Side-chain swaps in a nanobody designed against LolD

The target was LolD, the ATP-binding protein of the bacterial lipoprotein-releasing system: MNVLIETENLTRVLPETVPVTLVRNVSLSIGENEFVAITGPSGSGKSSLLYLLGLLDRPTSGTLRIAGRDTEPMDERERAATRLSKLGFVFQFHFLLPEFTARENVEIPMRRLGRLARGQMRERAGELLTSLGLGEHLDKRPDQLSGGQRQRVAVARALANDPSLILADEPTGSLDSHSSEQVFRILEGLVRDRGKTVVAVTHDLEIAERMDRRIQLIDGKIN

The starting nanobody (VHH) was: DVQLVESGGGLVQPGGSLRLSCAASGRTSDLYSMGWFRQAPGKEREFIGAIILSVDATYYALSEYGRFTISRDNSKNTLYLQMNSLRPEDTAVYYCAASYAFVGGFPRTFAYWGQGTLVTVSS

Predicted complex (target, then binder):
């Protein structure tokens, strides 16, 4: 049984001069230990849906439950706390802090959470980065890393607080084919080997075919 | 709840400099990040950069111009945007934004917004 994400008629409308519906009446469920693709053409609402599922945006209407908890009554501080401890994010663009090393970038979410001693944070960040093939690069800054290496640092950052759910928005979209395969294999291993759930927006149908399920969006709706 | 108020906008000649301020009030003790965006007429809101407050470290949009610097005064809960070598294409409404969590540079992921301050770069 373990449904991790459940939505009922999830809807997001931007209040522009002419209102724009980004997500329309999406009802879905995603179980623990699933590797799920959200696909669809440009403008279909893929990223908007992902951001709703990740508590990064608020729905206009409908319901979202994460691990059985209704998210509607959460205020912004509760949503941020949930994101910090329960969710990990990988964006297409990494937004690493350029003055911080790879290890220091991974430590930032742990510092915010405040559960580990400084030495434990440093050790965990090193272990995460080493597990992603960056053991020789712990003390390098983003400008000393390739695009693929920077994206793997961003994956390590997403894992910093040991979340059960990873949300990825085009995680390989800015990478060459070799680096894309490396990042994809890492995300796959999180599901297969570490019991995580991964939901990824991708336009790459070959990648989507390698995942457990595909949720296709057209004009903000499940197709 | 957090309120953000921008100030410091106005008319400036090309090549000039301007410093924008954003005063934060309300439940500010738990803020994680603050950032700057701008919106020129007819264009989408553009990310400029943000600061992670706990470590006082900044990051900027990939298209960052090198002419803009984000800083803050912790004692006053104030965020600054220093803009140098201004050009007519920098004319826009400049917005301050804040969040209780890491949000990258996507506007819809910031929870709180100011009303904006207009910067006009014109001879």
């Amino acid at each position: 049984m373990n449904v991790l994400i459940e939505t009922e008629n999830l809807t997001r409308v931007l209040p522009e001069t002419v209102p724009v519906t980004l997500v329309r009446n999406v009802s879905l469920s995603i179980g623990e230990n699933e590797f799920v693709a959200i696909t669809g053409p440009s403008g279909s609402g893929k990223s908007s849906l992902l951001y709703l599922l990740g508590l990064l945006d608020r729905p206009t209407s409908g319901t979202l439950r994460i691990a059985g908890r209704d998210t509607e009554p959460m205020d912004e501080r509760e949503r941020a706390a949930t994101r910090l401890s329960k969710l990990g994010f990988v964006f297409q663009f990494h937004f690493l802090l350029p003055e911080f090393t790879a290890r220091e970038n991974v430590e930032i979410p742990m510092r915010r959470l405040g559960r580990l001693a400084r030495g434990q944070m440093r050790e965990r960040a090193g272990e995460l980065l080493t597990s992603l093939g960056l053991g020789e690069h712990l003390d390098k800054r983003p400008d000393q890393l390739s695009g693929g290496q920077r994206q793997r640092v961003a994956v390590a950052r997403a894992l910093a607080n040991d979340p059960s759910l990873i949300l990825a928005d085009e995680p390989t979209g800015s990478l060459d084919s070799h680096s894309s395969e490396q990042v994809f294999r890492i995300l796959e291993g999180l599901v297969r080997d570490r019991g995580k759930t991964v939901v990824a927006v991708t336009h790459d149908l070959e990648i989507a075919e390698r995942m457990d399920r595909r949720i296709q969006l057209i004009d903000g709706k499940i197709n | 709840d957090v309120q953000l108020v921008e100030s410091g906008g106005g008319l400036v000649q090309p090549g000039g400099s301007l410093r924008l301020s954003c005063a934060a009030s309300g439940r500010t003790s738990d803020l994680y990040s603050m950032g700057w965006f701008r919106q020129a007429p007819g264009k989408e809101r553009e990310f400029i950069g943000a600061i992670i407050l706990s470590v006082d470290a900044t990051y900027y949009a990939l298209s960052e111009y090198g002419r803009f610097t984000i800083s803050r005064d912790n004692s006053k809960n104030t965020l600054y945007l220093q803009m140098n070598s201004l050009r007519p294409e920098d004319t826009a409404v400049y917005y301050c934004a804040a969040s209780y969590a890491f949000v990258g540079g996507f506007p819809r992921t910031f929870a709180y917004w100011g009303q904006g301050t207009l910067v006009t770069v014109s001879s």

The site combined charged helical residues of LolD (Glu76, Arg77, Arg83, Arg112) with a hydrophobic surface (Tyr51, Leu56, Phe91, Phe95, Leu97, Phe100). Of the nanobody's binding loops, CDR1 met target Arg77 and Arg112, CDR2 covered target Phe95, Leu97 and Phe100, and CDR3 spanned both regions. All structures and binding effects came from computation rather than experiment.

Numbering ran sequentially along each chain, without an antibody scheme, and residues not marked as the target's belonged to the nanobody. Each variant was built on and compared with the reference, the best design up to that point.

1. Tyr32Asp/Tyr100Phe/Phe106Tyr left predicted affinity about the same. Asp32 added a salt bridge with target Arg112, and Tyr106 reached beyond target Tyr51 to LolD's Phe91 and Phe95. Phe100 stayed against target Glu76 and Arg77 but lost target Ala80 and the backbone hydrogen bond to target Arg112. Gains and losses may have cancelled, and the starting design remained the reference.

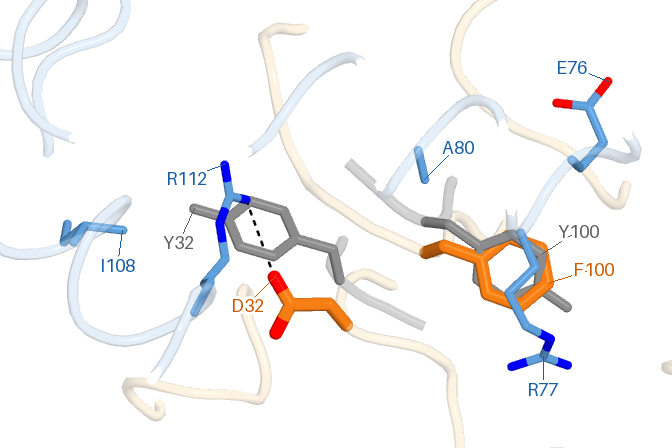
Tyr100Phe and Tyr32Asp, with old side chains gray and new ones orange, near target Glu76, Arg77, Ala80 and Arg112 in blue. These views use one predicted model apiece and draw its polar contacts as dashes; the text counts only contacts that most of the models share.

2. Ala57Leu was strongly disfavored by the calculation. In CDR2, the alanine methyl group had rested against target Leu97 and Phe100, whereas the variant could not be placed reliably. Although leucine suited the hydrophobic surroundings, it was probably too large for the space.

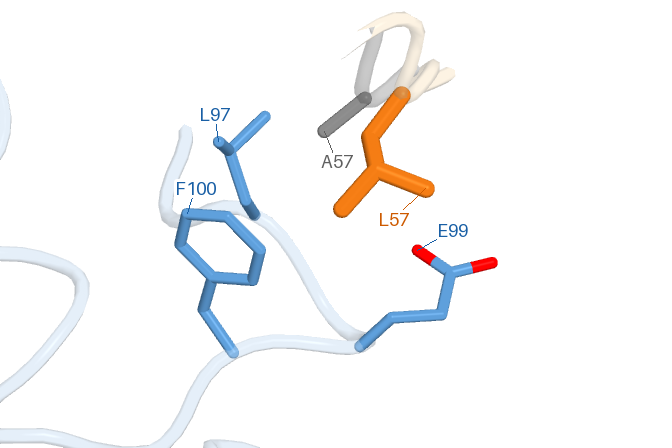
Ala57Leu beside target Leu97, Glu99 and Phe100.

3. Gly104Ser made no appreciable difference to predicted binding and was not kept. This CDR3 glycine had only grazed target Phe95. Serine contacted target Phe91 while Phe102 lost that same partner, suggesting an even exchange.

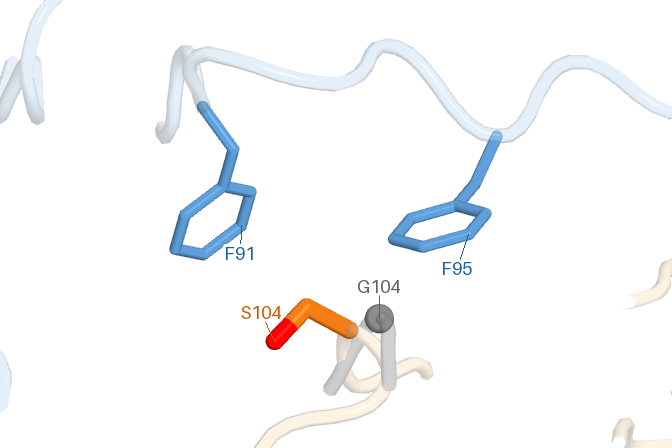
Gly104Ser with target Phe91 and Phe95.

4. With Tyr100Gln/Arg108Leu/Tyr112His, predicted affinity was far lower. These CDR3 swaps removed the ring lying against target Glu76, Arg77 and Ala80, eliminated Arg108's salt bridge with target Asp57, and altered a residue that skimmed target Glu76. No dependable model emerged, and the effects could not be separated.

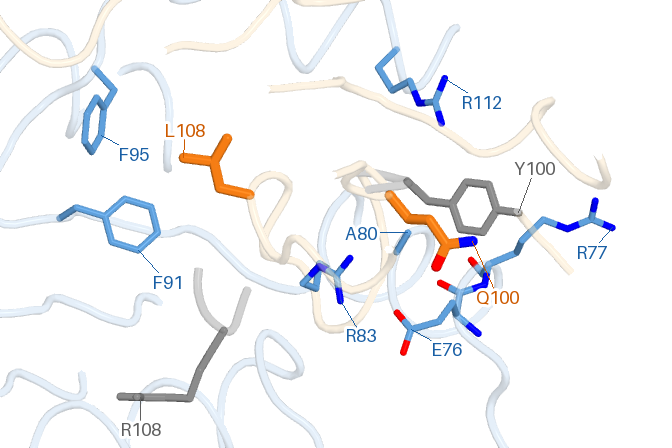
Arg108Leu and Tyr100Gln laid onto the reference pose, with target Glu76, Arg77, Arg83 and Phe91.

5. Asp56Asn/Gly105Pro/Arg108Gly was predicted to improve binding. Pro105 settled against target Phe95, which glycine had scarcely reached, and Asn56 in CDR2 brushed target Glu99. Gly108 gave up the arginine's contacts with target Leu14, Leu22 and Asp57, including the salt bridge. Elsewhere, Tyr100 gained a hydrogen bond to target Arg77, Phe106 reached target Leu56 and Thr109 met target Arg83, although Phe47 left target Phe95 and Ala57 left target Leu97. A rigid proline and a flexible glycine may have reseated CDR3, but no swap could be credited alone. All three entered the new reference.

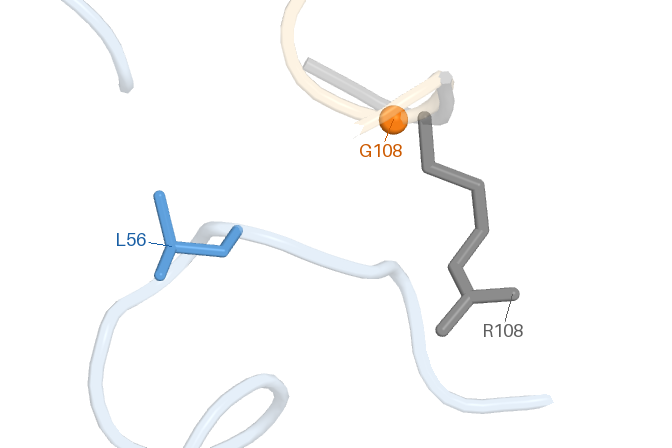
Arg108Gly near target Leu56, with the old binder laid onto the new pose.

6. Thr58Phe/Phe106Val/Thr109Phe was predicted to destabilize the complex severely. Phe106 had lain against target Tyr51, Leu56 and Phe91, Thr109 against target Leu56 and Arg83, and Thr58 at the edge of the target's Leu97–Glu99 loop. The variant's placement was uncertain. Valine may have been too short to replace the ring, or the new phenylalanines too bulky.

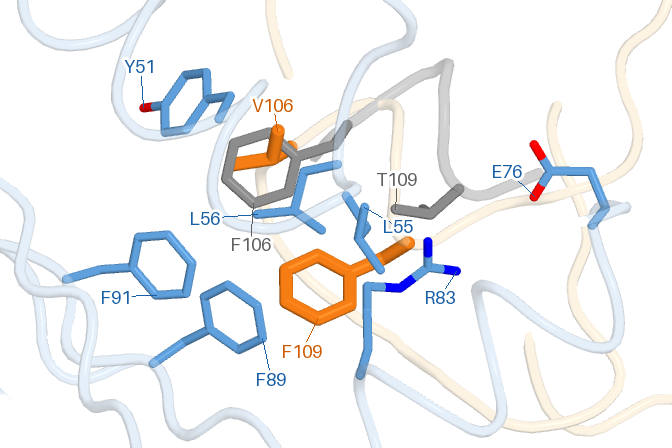
Thr109Phe and Phe106Val among target Tyr51, Leu56, Arg83 and Phe91.

7. The modelled interface deteriorated with Tyr32Asp/Ser99Ala/Phe102Gly. Asp32 again formed a salt bridge with target Arg112, and Gly102 traded a marginal contact with target Arg157 for a backbone hydrogen bond to target Arg112. Position 99 had no steady partner before or after. However, the nanobody shifted, parting Tyr59 from target Leu97 and Leu62 from target Phe93, and breaking Asp30's backbone hydrogen bond to target Arg112. The new polar bonds apparently did not repay these losses.

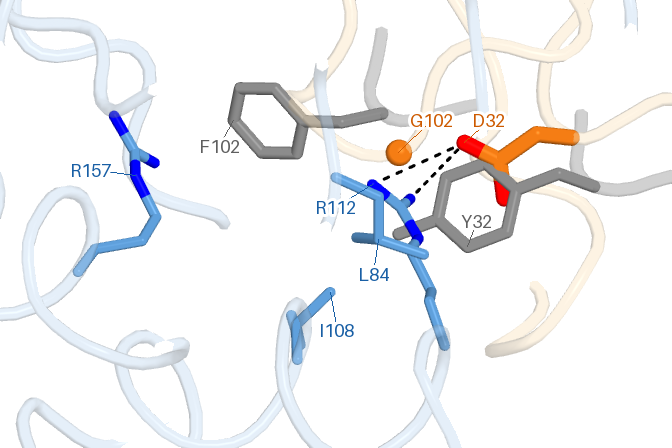
Phe102Gly and Tyr32Asp with target Leu84, Ile108, Arg112 and Arg157.

8. Tyr100Trp lowered predicted affinity sharply. Tyrosine had fitted against target Glu76 and Arg77, with a hydrogen bond to the latter and a backbone hydrogen bond to target Arg112. Tryptophan yielded no trustworthy arrangement, perhaps because its larger double ring did not fit beside the helix.

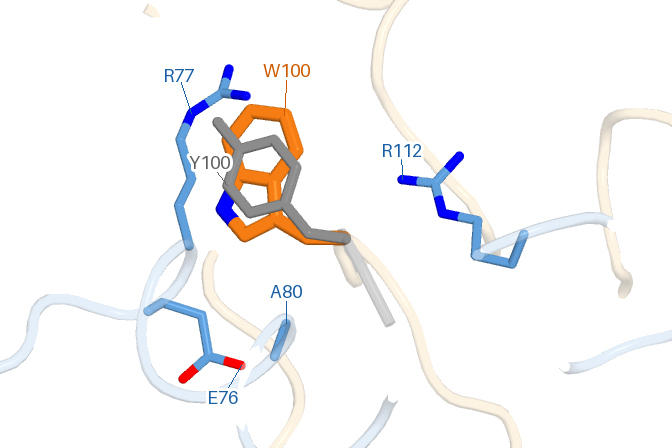
Tyr100Trp beside target Glu76, Arg77, Ala80 and Arg112.

9. The calculation heavily disfavored Ile52Leu/Pro105Ala/Phe106Leu. The original residues had engaged the target's hydrophobic surface: Ile52 at target Leu97, Pro105 at target Phe95, and Phe106 at target Tyr51, Leu56 and Phe91. Every replacement was nonpolar, yet no clear binding mode was found, suggesting that shape mattered as well as hydrophobicity.

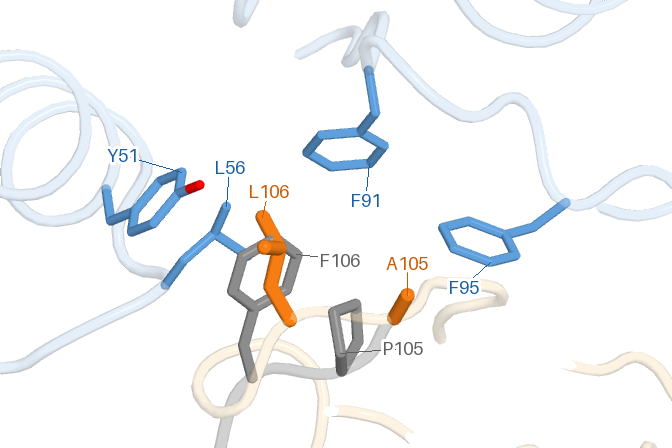
Phe106Leu and Pro105Ala with target Tyr51, Leu56, Phe91 and Phe95.

10. Ser33Ala was predicted to impair binding greatly. Neither residue at this CDR1 position held a steady contact with LolD. Nevertheless, Tyr100 lost its hydrogen bond to target Arg77, Ala101 left target Ala80 and Phe106 left target Leu56, while Asp30 and Tyr100 gained packing against target Arg77 and Ala80, respectively. The serine hydroxyl may have supported the loops from within, though the contacts did not establish this.

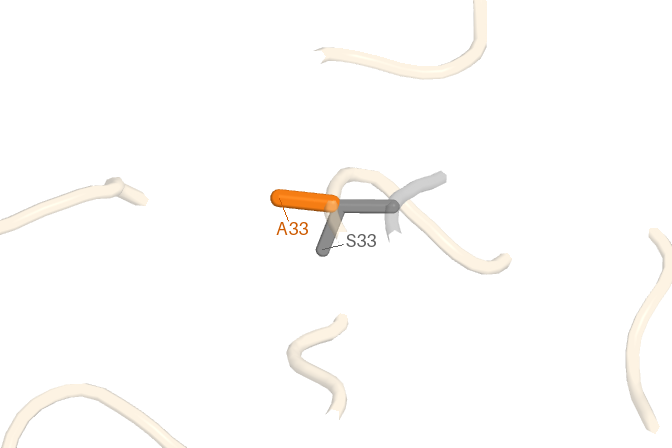
Ser33Ala, with no target residue close enough to be drawn.

11. For Tyr32Gln/Tyr100Glu/Phe102Trp, predicted affinity was much lower. The swaps removed the rings lying against target Arg112 and Arg77 and enlarged the residue near target Arg157. Glutamate might have paired with target Arg77 but also risked repulsion from target Glu76. Without a reliable structure, the cause remained unresolved.

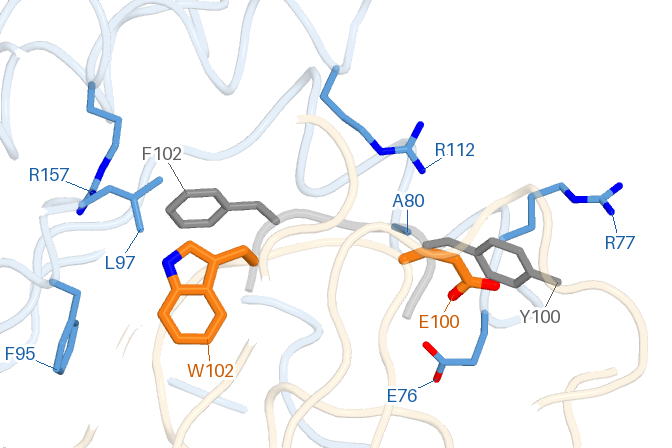
Tyr100Glu and Phe102Trp with target Glu76, Arg77, Phe95, Arg112 and Arg157.

12. Tyr100Arg was predicted to destabilize the complex markedly. It put a flexible, positively charged chain where tyrosine had bonded to target Arg77 and Arg112, and no convincing pose resulted. Repulsion was plausible, but the similar result with neutral tryptophan suggested that the fit of the ring also counted.

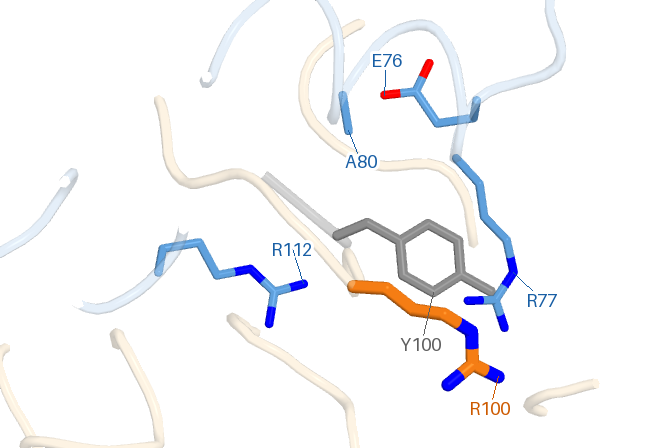
Tyr100Arg laid onto the reference pose, near target Glu76, Arg77, Ala80 and Arg112.

13. With Ala101Asp, predicted affinity was far higher. Aspartate kept this CDR3 position's contact with target Ala80 and added a salt bridge with target Arg83. Phe106 also reached target Phe95, while Asp30 lost its backbone hydrogen bond to target Arg112 and Leu62 left target Phe93. The short acidic side chain probably supplied a countercharge without crowding the helix. This variant became the reference.

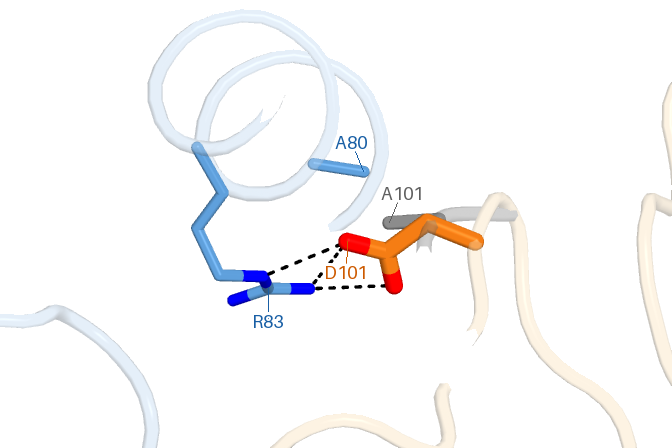
Ala101Asp with target Ala80 and Arg83.

14. The modelled interface deteriorated drastically with Tyr100Lys/Asp101Tyr/Thr109Arg. The swaps removed Tyr100's ring and Asp101's salt bridge, and brought positive charges to positions that had touched target Arg77 and Arg83. Electrostatic mismatch was a likely contributor, although the model was too uncertain to show new contacts.

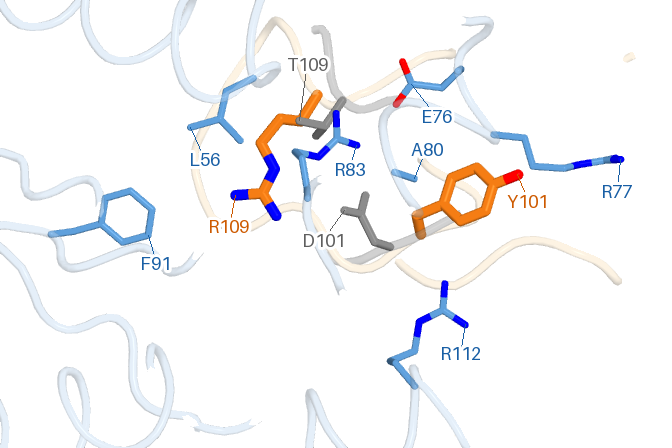
Asp101Tyr and Thr109Arg among target Leu56, Arg77, Ala80 and Arg83.

15. Tyr32Phe was neither favored nor disfavored by the calculation, and the reference stood. Phenylalanine lay against target Arg112 as tyrosine had, and Val103 picked up a contact with target Leu56. The hydroxyl at this CDR1 position therefore appeared dispensable.

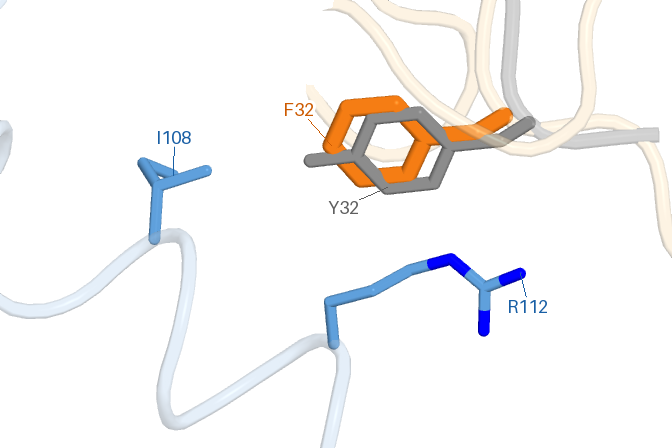
Tyr32Phe beside target Ile108 and Arg112.

The best design carried Asp56Asn/Ala101Asp/Gly105Pro/Arg108Gly, with a confidently modelled interface and far higher predicted affinity than the start: DVQLVESGGGLVQPGGSLRLSCAASGRTSDLYSMGWFRQAPGKEREFIGAIILSVNATYYALSEYGRFTISRDNSKNTLYLQMNSLRPEDTAVYYCAASYDFVGPFPGTFAYWGQGTLVTVSS

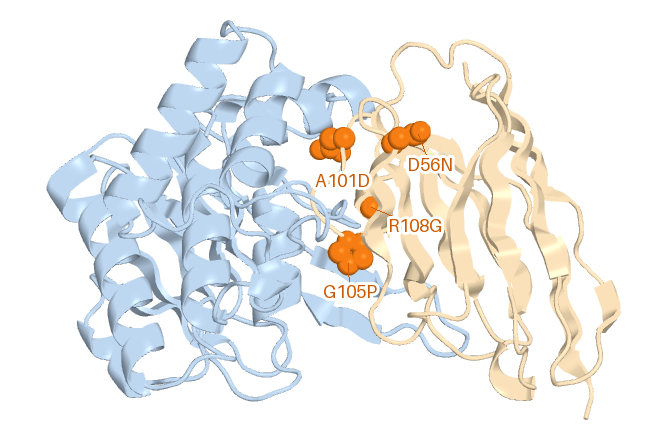
The whole final complex, with LolD pale blue, the nanobody pale orange and the side chains that differ from the start as orange spheres.

On LolD's charged helices, the predictions favored short acidic side chains and aromatic rings. Asp101 opposite target Arg83 gave the clearest single gain, while Asp30 paired with target Arg77, and either tyrosine or phenylalanine at position 32 covered target Arg112. Position 100 appeared to need a tyrosine-sized ring against target Glu76 and Arg77, since only phenylalanine, tested alongside other swaps, was tolerated.

On the hydrophobic surface, the favored design placed Pro105 against target Phe95 and the Phe106 ring among target Tyr51, Leu56, Phe91 and Phe95, although neither position was varied alone. Ile52, Val55, a small Ala57 and Tyr59 covered the target loop from Phe95 to Phe100. The predictions argued against extra bulk at positions 57 and 100, positive charge facing the target's arginines, and removal of Ser33, which mattered despite having no steady contact with LolD.